Residue replacements in a nanobody against a CdiI immunity protein

The target is a CdiI immunity protein domain-containing protein, with this sequence: MPVQKYKKYYTLMFDQNKELFDHFAKIHHGYQADPSAWSDQFHQVGQDIKDVMRDWERRLCSGTERGHYAQYSSKLAEKFWLEIKQEFPLIDEVGLIKKQLAHSRLLKK

The starting nanobody, numbered sequentially along its chain: QVQLVESGGALVQPGGSLRLSCAASGFPFRLYYMRWYRQAPGKEREWVAGMRGYSGSTSYEDSVKGRFTISRDDARNTVYLQMNSLKPEDTAVYYCNVGIYGDYWGQGTQVTVSS

This is the structural model for those sequences.
Amino acid sequence: MPVQKYKKYYTLMFDQNKELFDHFAKIHHGYQADPSAWSDQFHQVGQDIKDVMRDWERRLCSGTERGHYAQYSSKLAEKFWLEIKQEFPLIDEVGLIKKQLAHSRLLKK
Amino acid sequence: QVQLVESGGALVQPGGSLRLSCAASGFPFRLYYMRWYRQAPGKEREWVAGMRGYSGSTSYEDSVKGRFTISRDDARNTVYLQMNSLKPEDTAVYYCNVGIYGDYWGQGTQVTVSS
């Protein structure tokens, strides 16, 4: 069975950054259970995680975001992020703490 | 257990250079954001520079940009601060820092820039 492109790219992203993603999985699990105890690691390591995820999203969508393929690129990106959120459901919280400016505080520190 | 040990502070003339070191242990050093702070007598501790572990991205407080360079050696678990064109205003105790289960700090190293 052919592997869907977004699943292949998710696997490659993880495999090529395995130490980072394995460590973040532990942090993410801790953050789900106790956000205040894990907040610093979650947002600190999570920033690098999101940068890698955005880079691989760009690679996934390369050559499909122009002309007739723009809608196709948007669908690939959507499925890629759904694949991410199966493992990392709180990924969108990286950089945010319940409408507080903790992200600005972490960046200045 | 997390440990941070700063070294390399000294008395130096204005315009001089120093390199500070921070030896780190007890965490996966190469994955973590390492920071330098400083505290002058009677003042609050202030952020100086930071370097992300994985990406290697650096950032600096405006007053030290172009003069100070943060770097790291992942094989030695050590972060550095190269300080050039030193000014009397740079006189402070310099601390390294990592955020993991709360903030961890070293004991600091004294830099004195005296004319």

All structures and effects here are computed predictions, and none has been confirmed by experiment.

What does Gly99Ile do in the nanobody's CDR3? It is predicted to stabilize the complex greatly. Glycine offers only a backbone hydrogen bond to target Gln44; isoleucine keeps it and also rests against target Asp40 and Arg105, probably filling empty space. Nearby, binder Gly102 gains a backbone hydrogen bond to Asp40, and binder Asp103 no longer sits close to that like charge. This design becomes the parent.

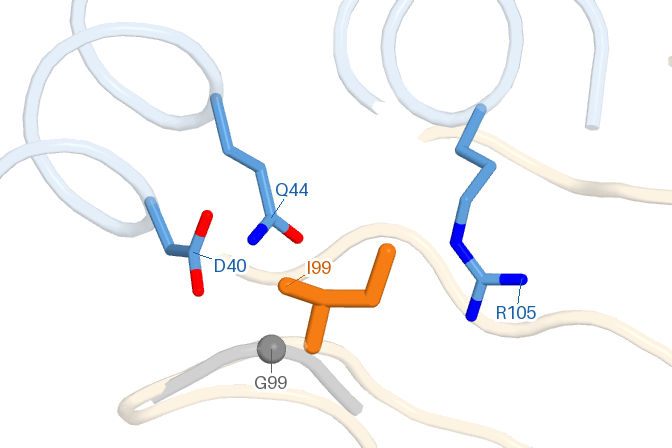
Gly99Ile with target Asp40, Gln44 and Arg105; the old residue is gray, the new one orange and the target's residues blue. Throughout, dashed lines are the polar contacts of just the one model drawn; the text counts only contacts that most of the models share.

How does Asp103Leu, also in CDR3, compare with this parent? A large destabilization is predicted. Aspartate forms a salt bridge with target Arg105, whereas leucine touches target Leu107, and Gly102 loses its bond to Asp40. The hydrophobic contact seems poor compensation, and the parent stays.

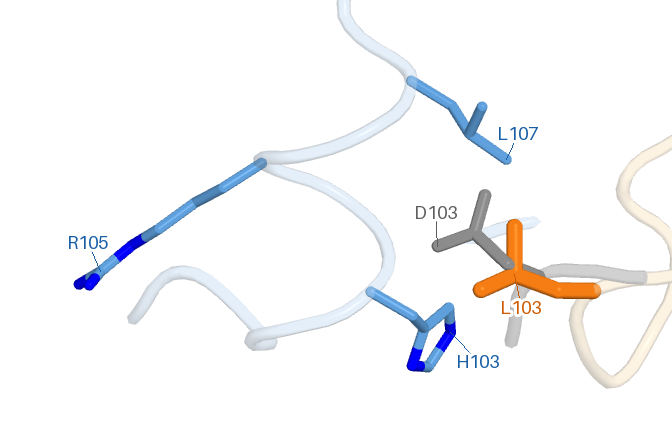
Asp103Leu with target His103, Arg105 and Leu107.

What follows from Tyr54Met in CDR2? The complex is predicted to be much less stable. Tyrosine hydrogen-bonds to target Asn17 and lies against Leu20, Asp48 and Val52. With methionine the nanobody cannot be placed reliably, so the site plausibly needs the broad ring and its hydroxyl. Tyr54 is kept.

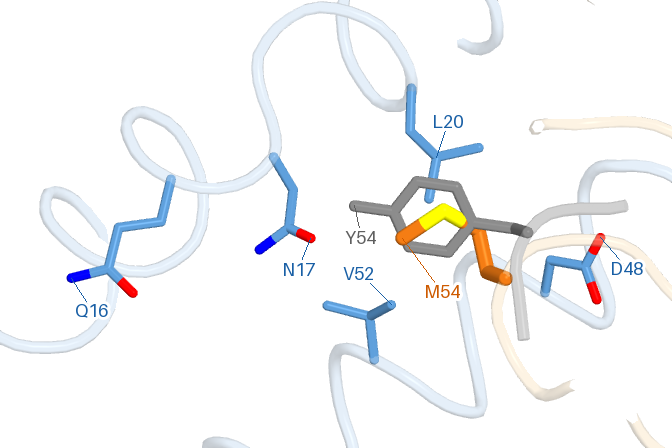
Tyr54Met with target Asn17, Leu20, Asp48 and Val52.

What is the effect of Arg35Ile in CDR1? It is predicted to destabilize the complex severely. Arginine hydrogen-bonds to the backbone of target Arg105 and Lys109, which a short, nonpolar side chain cannot do. That may be the cause, though the variant's position is too uncertain to tell. Arg35 remains.

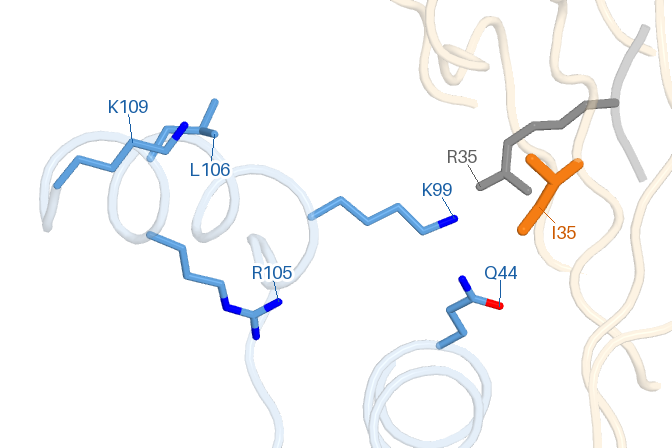
Arg35Ile with target Gln44, Arg105, Leu106 and Lys109.

How does Asp103Asn fare? The prediction is a less stable complex. Asparagine keeps aspartate's shape without its charge, giving up the salt bridge to target Arg105 and merely grazing target His103. Shape alone appears insufficient, and the parent is unchanged.

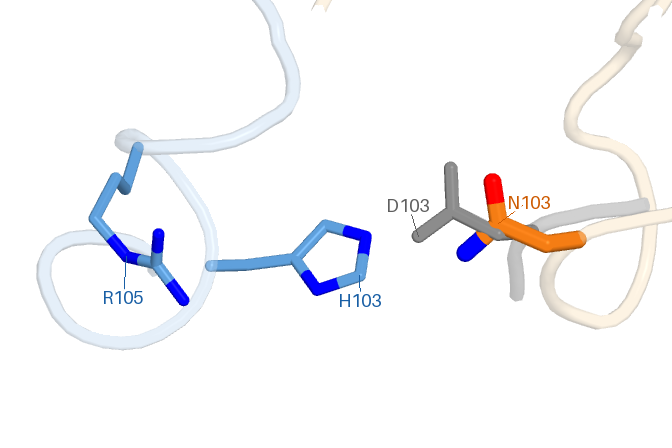
Asp103Asn with target His103 and Arg105.

And Asp103Trp? It too is predicted to destabilize the complex, this time by a wide margin, and is discarded. No dependable arrangement of the two proteins emerges. Tryptophan cannot form the salt bridge to target Arg105, and its bulk may add to the difficulty.

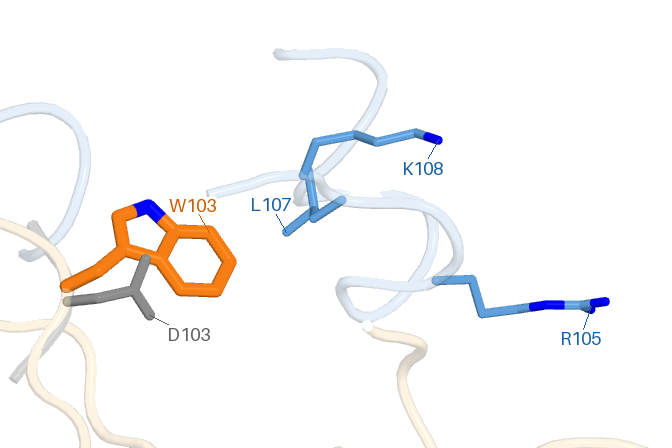
Asp103Trp with target Arg105, Leu107 and Lys108.

What happens with Ile100Glu in CDR3? Predicted stability falls sharply. Isoleucine leans on target Gln41, but glutamate finds no lasting partner, and binder Pro28, Tyr32 and Tyr33 lose contacts with target His23 and Gln44. A charge here seems to unsettle CDR1 as well, so Ile100 stays.

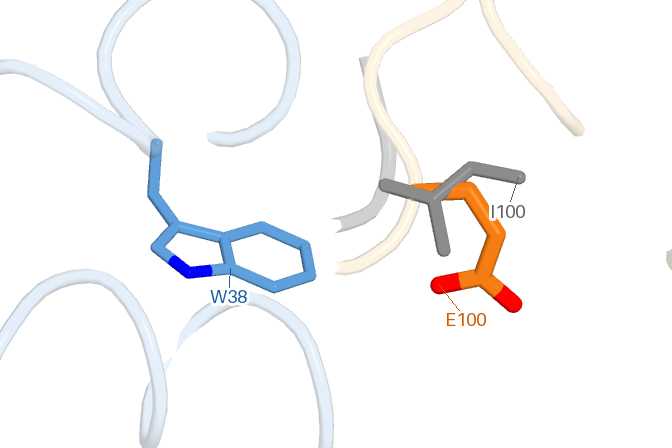
Ile100Glu with target Trp38, the old binder overlaid on the new pose.

What does Leu31Ala do in CDR1? The model predicts a strongly destabilized complex. Leucine fits against target Glu19, Leu20 and His23 along one helix. Alanine is probably too short to cover that patch, although the variant's contacts cannot be read with confidence. The parent stands.

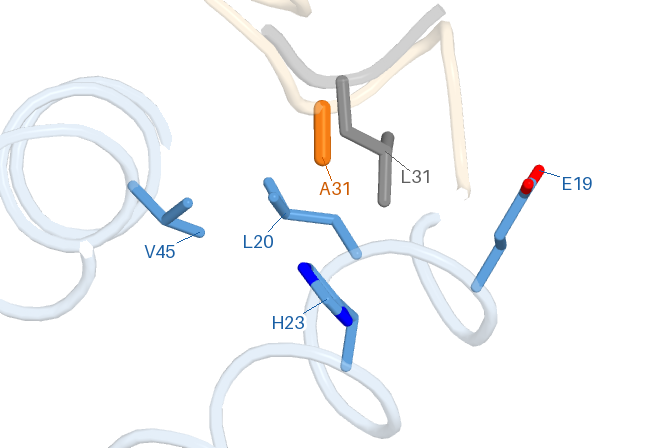
Leu31Ala with target Glu19, Leu20, His23 and Val45.

What about Leu31Trp at the same site? This is also predicted to destabilize the complex greatly, and again the docking is uncertain. With both a smaller and a larger side chain faring badly, the patch around target Leu20 appears to want something of leucine's size. Leu31 is retained.

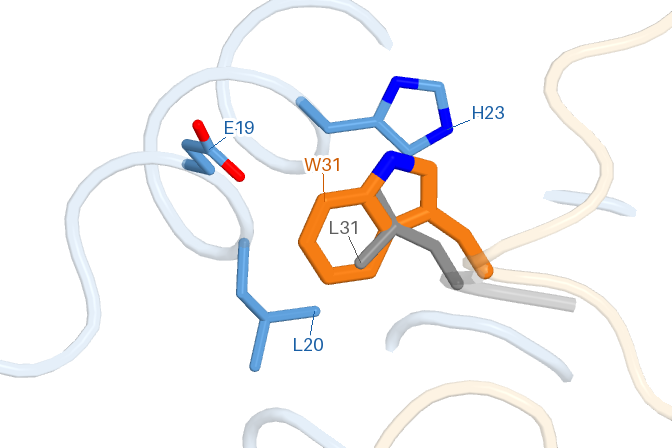
Leu31Trp with target Glu19, Leu20 and His23.

How does Ser59Asp/Asp103Glu, spanning CDR2 and CDR3, perform? The pair is predicted to destabilize the complex and is dropped. Where serine has no regular partner, Asp59 forms a salt bridge with target Lys109. Glu103 touches target Arg105 but loses aspartate's salt bridge, and Gly102 lets go of Asp40. Glutamate's extra length may misplace the charge, but this round cannot separate the two replacements.

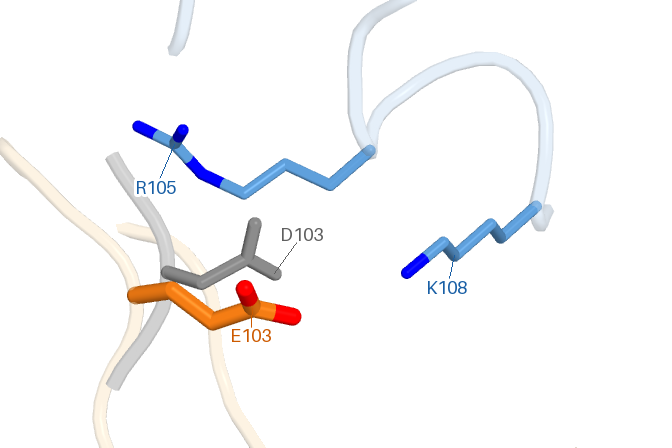
Asp103Glu with target Arg105 and Lys108.

What comes of Asp103Gly? A large loss of stability is predicted. Glycine makes no persistent contact with the target. Every variant tried at this position lacks aspartate's salt bridge to target Arg105, which suggests that the bridge matters in this parent. Asp103 stays.

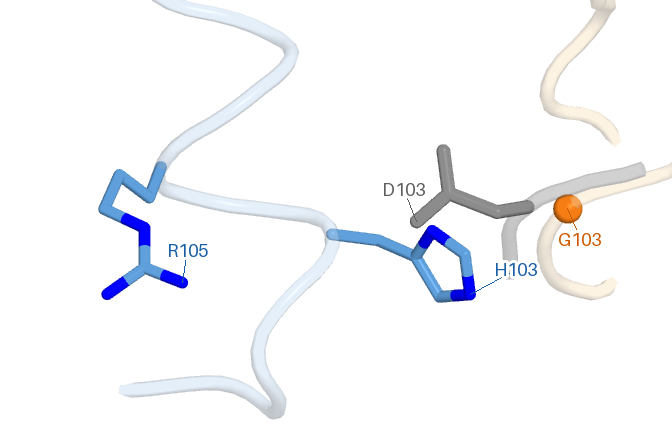
Asp103Gly with target His103 and Arg105.

How does Ile100Leu compare? It is predicted to leave stability about the same, so the parent is kept. Leucine only brushes target Asp40 and Gln41, binder Asp103 gains packing against target Arg105, and binder Arg35 loses its bond to that residue's backbone. Set beside the glutamate result, this suggests that hydrophobic character matters more here than exact branching.

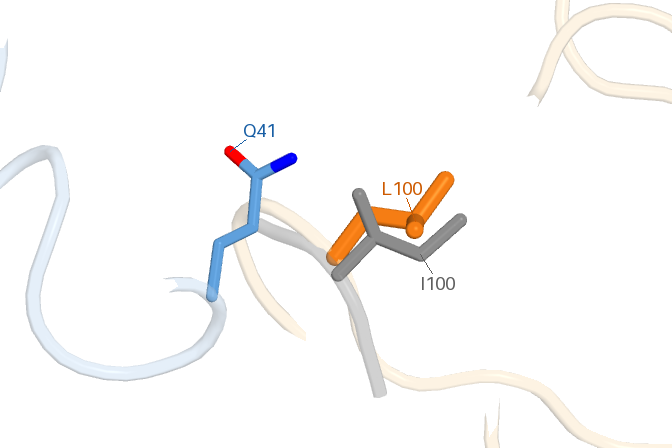
Ile100Leu with target Gln41.

What does Tyr32Asn do in CDR1? The complex is predicted to be heavily destabilized. Tyrosine bridges two target helices, hydrogen-bonding to His23 and Gln41 while lying against Gln44 and Val45. Asparagine probably lacks the reach and surface to do this, and the variant has no trustworthy placement. Tyr32 remains.

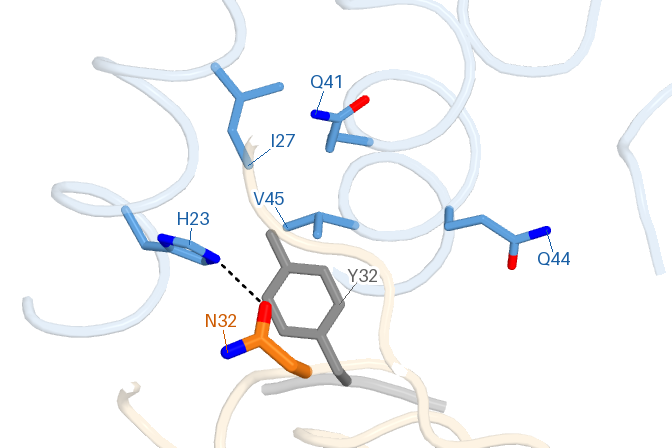
Tyr32Asn with target His23, Ile27, Gln41, Gln44 and Val45.

What is the result of Tyr101Gly in CDR3? It is predicted to destabilize the complex considerably and is set aside. Tyrosine rests on target Gln41. Glycine trades that for a backbone hydrogen bond to target Asp40, while binder Tyr32 loses its bond to Gln41. A side chain here may help hold Gln41 in place.

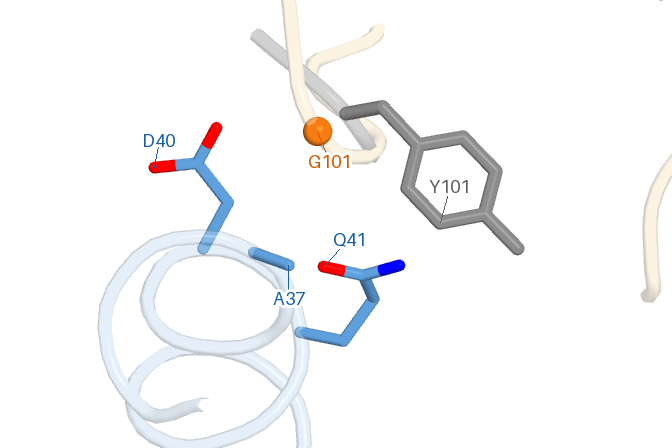
Tyr101Gly with target Ala37, Asp40 and Gln41.

And Tyr101Lys? This replacement is predicted to stabilize the complex and gives the new parent. Lysine keeps the contact with target Gln41 and adds one with Trp38, so a long side chain seems to serve without being aromatic. Its charge might suit nearby target Asp40, though no salt bridge appears. Binder Arg35 again loses its bond to the Arg105 backbone, which therefore looks dispensable.

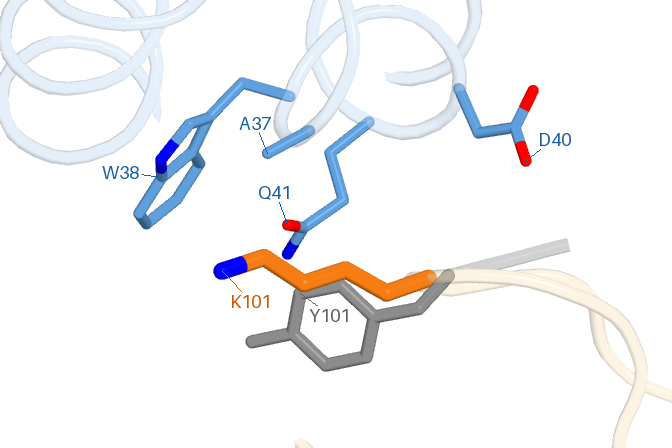
Tyr101Lys with target Ala37, Trp38, Asp40 and Gln41.

What does Tyr33Asn/Ser59Asp do across CDR1 and CDR2? The complex is predicted to be more stable, and both replacements enter the parent. Asn33 preserves the backbone hydrogen bond to target Gln44 and nestles against that residue, giving up tyrosine's contact with target Leu107. Asp59 now meets Leu107, and framework Trp47 leaves target Lys109. The target's C-terminal tail may settle better this way, but neither replacement is tested alone, so credit belongs to the pair.

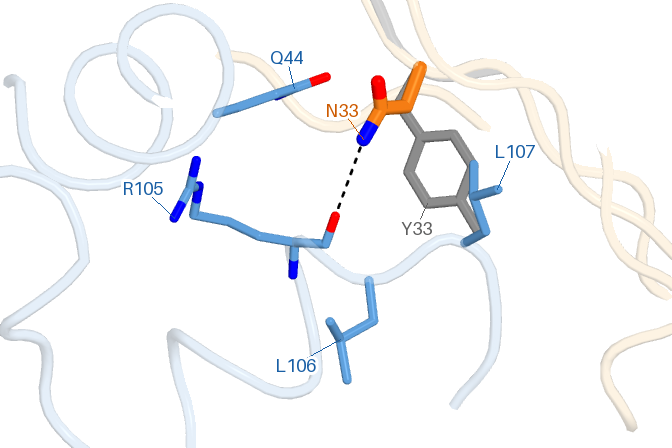
Tyr33Asn with target Gln44, Arg105, Leu106 and Leu107.

How does Tyr32Gly/Gly53Glu, in the same two loops, fare? A steep drop in stability is predicted, with no reliable placement, and the parent holds. Glycine removes the ring that joins target His23 and Gln41. Position 53 lies just within reach of target Asp48, which could repel a glutamate. Either replacement, or both, may be responsible.

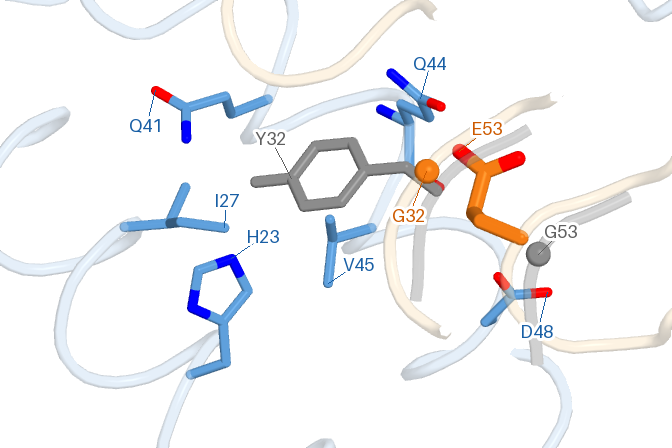
Tyr32Gly/Gly53Glu with target His23, Gln41, Gln44, Val45 and Asp48, the variant overlaid on the parent's pose.

What follows from Leu31Arg/Asn33Arg in CDR1? The pair is predicted to destabilize the complex greatly and is not kept. Long, charged side chains replace the leucine beside target Leu20 and the asparagine beside target Gln44. Crowding is plausible, but the modelled arrangement is too uncertain to show it or to apportion blame.

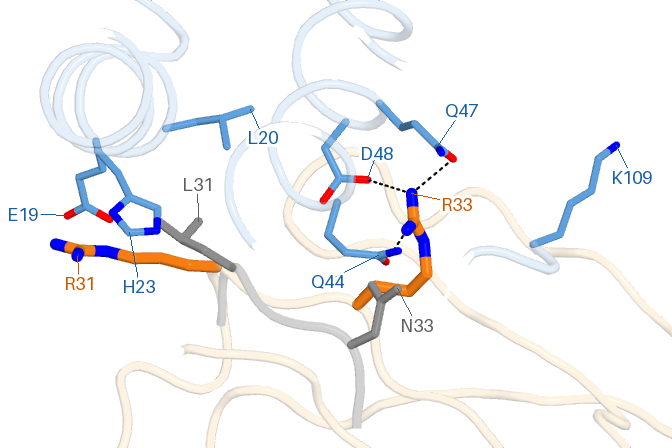
Leu31Arg/Asn33Arg with target Glu19, Leu20, His23, Gln44 and Asp48.

The best design overall carries Tyr33Asn/Ser59Asp/Gly99Ile/Tyr101Lys. Its interface is confidently modelled, and its complex is predicted to be far more stable than the starting one: QVQLVESGGALVQPGGSLRLSCAASGFPFRLYNMRWYRQAPGKEREWVAGMRGYSGSTDYEDSVKGRFTISRDDARNTVYLQMNSLKPEDTAVYYCNVIIKGDYWGQGTQVTVSS

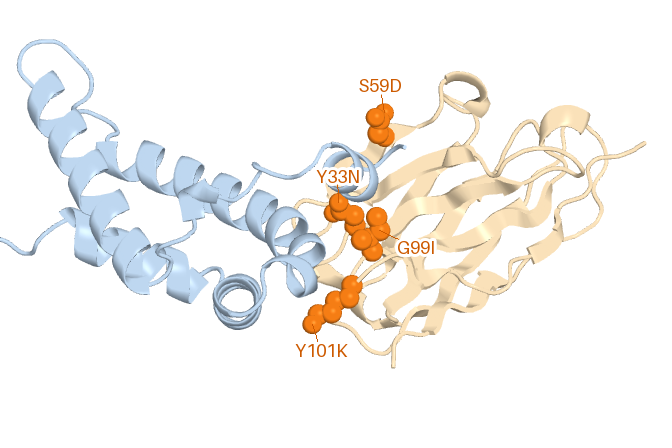
The whole final complex, with the target pale blue, the binder pale orange and side chains that differ from the start as orange spheres.

What, then, does this target want? Against its helices, the predictions favor a medium hydrophobic side chain at binder position 31, beside target Leu20, and tyrosines at 32 and 54 that combine packing with hydrogen bonds. Binder Arg52, never varied, pairs with target Asp48 and Asp51. Around target Trp38, Asp40, Gln41 and Gln44, they favor isoleucine at 99, isoleucine or leucine at 100 and a long side chain at 101, where lysine does best of those tried.

Toward the target's tail, the predictions favor Arg35, Asn33 together with Asp59, and Asp103. Contacts here shift between designs, and the Asp103 salt bridge is not evident in the final one, so individual pairings are less certain. The changes to avoid, on these predictions, are removing the ring at 32 or 54, resizing Leu31, making 35 nonpolar, putting an acid at 100, stripping the side chain from 101 and replacing Asp103.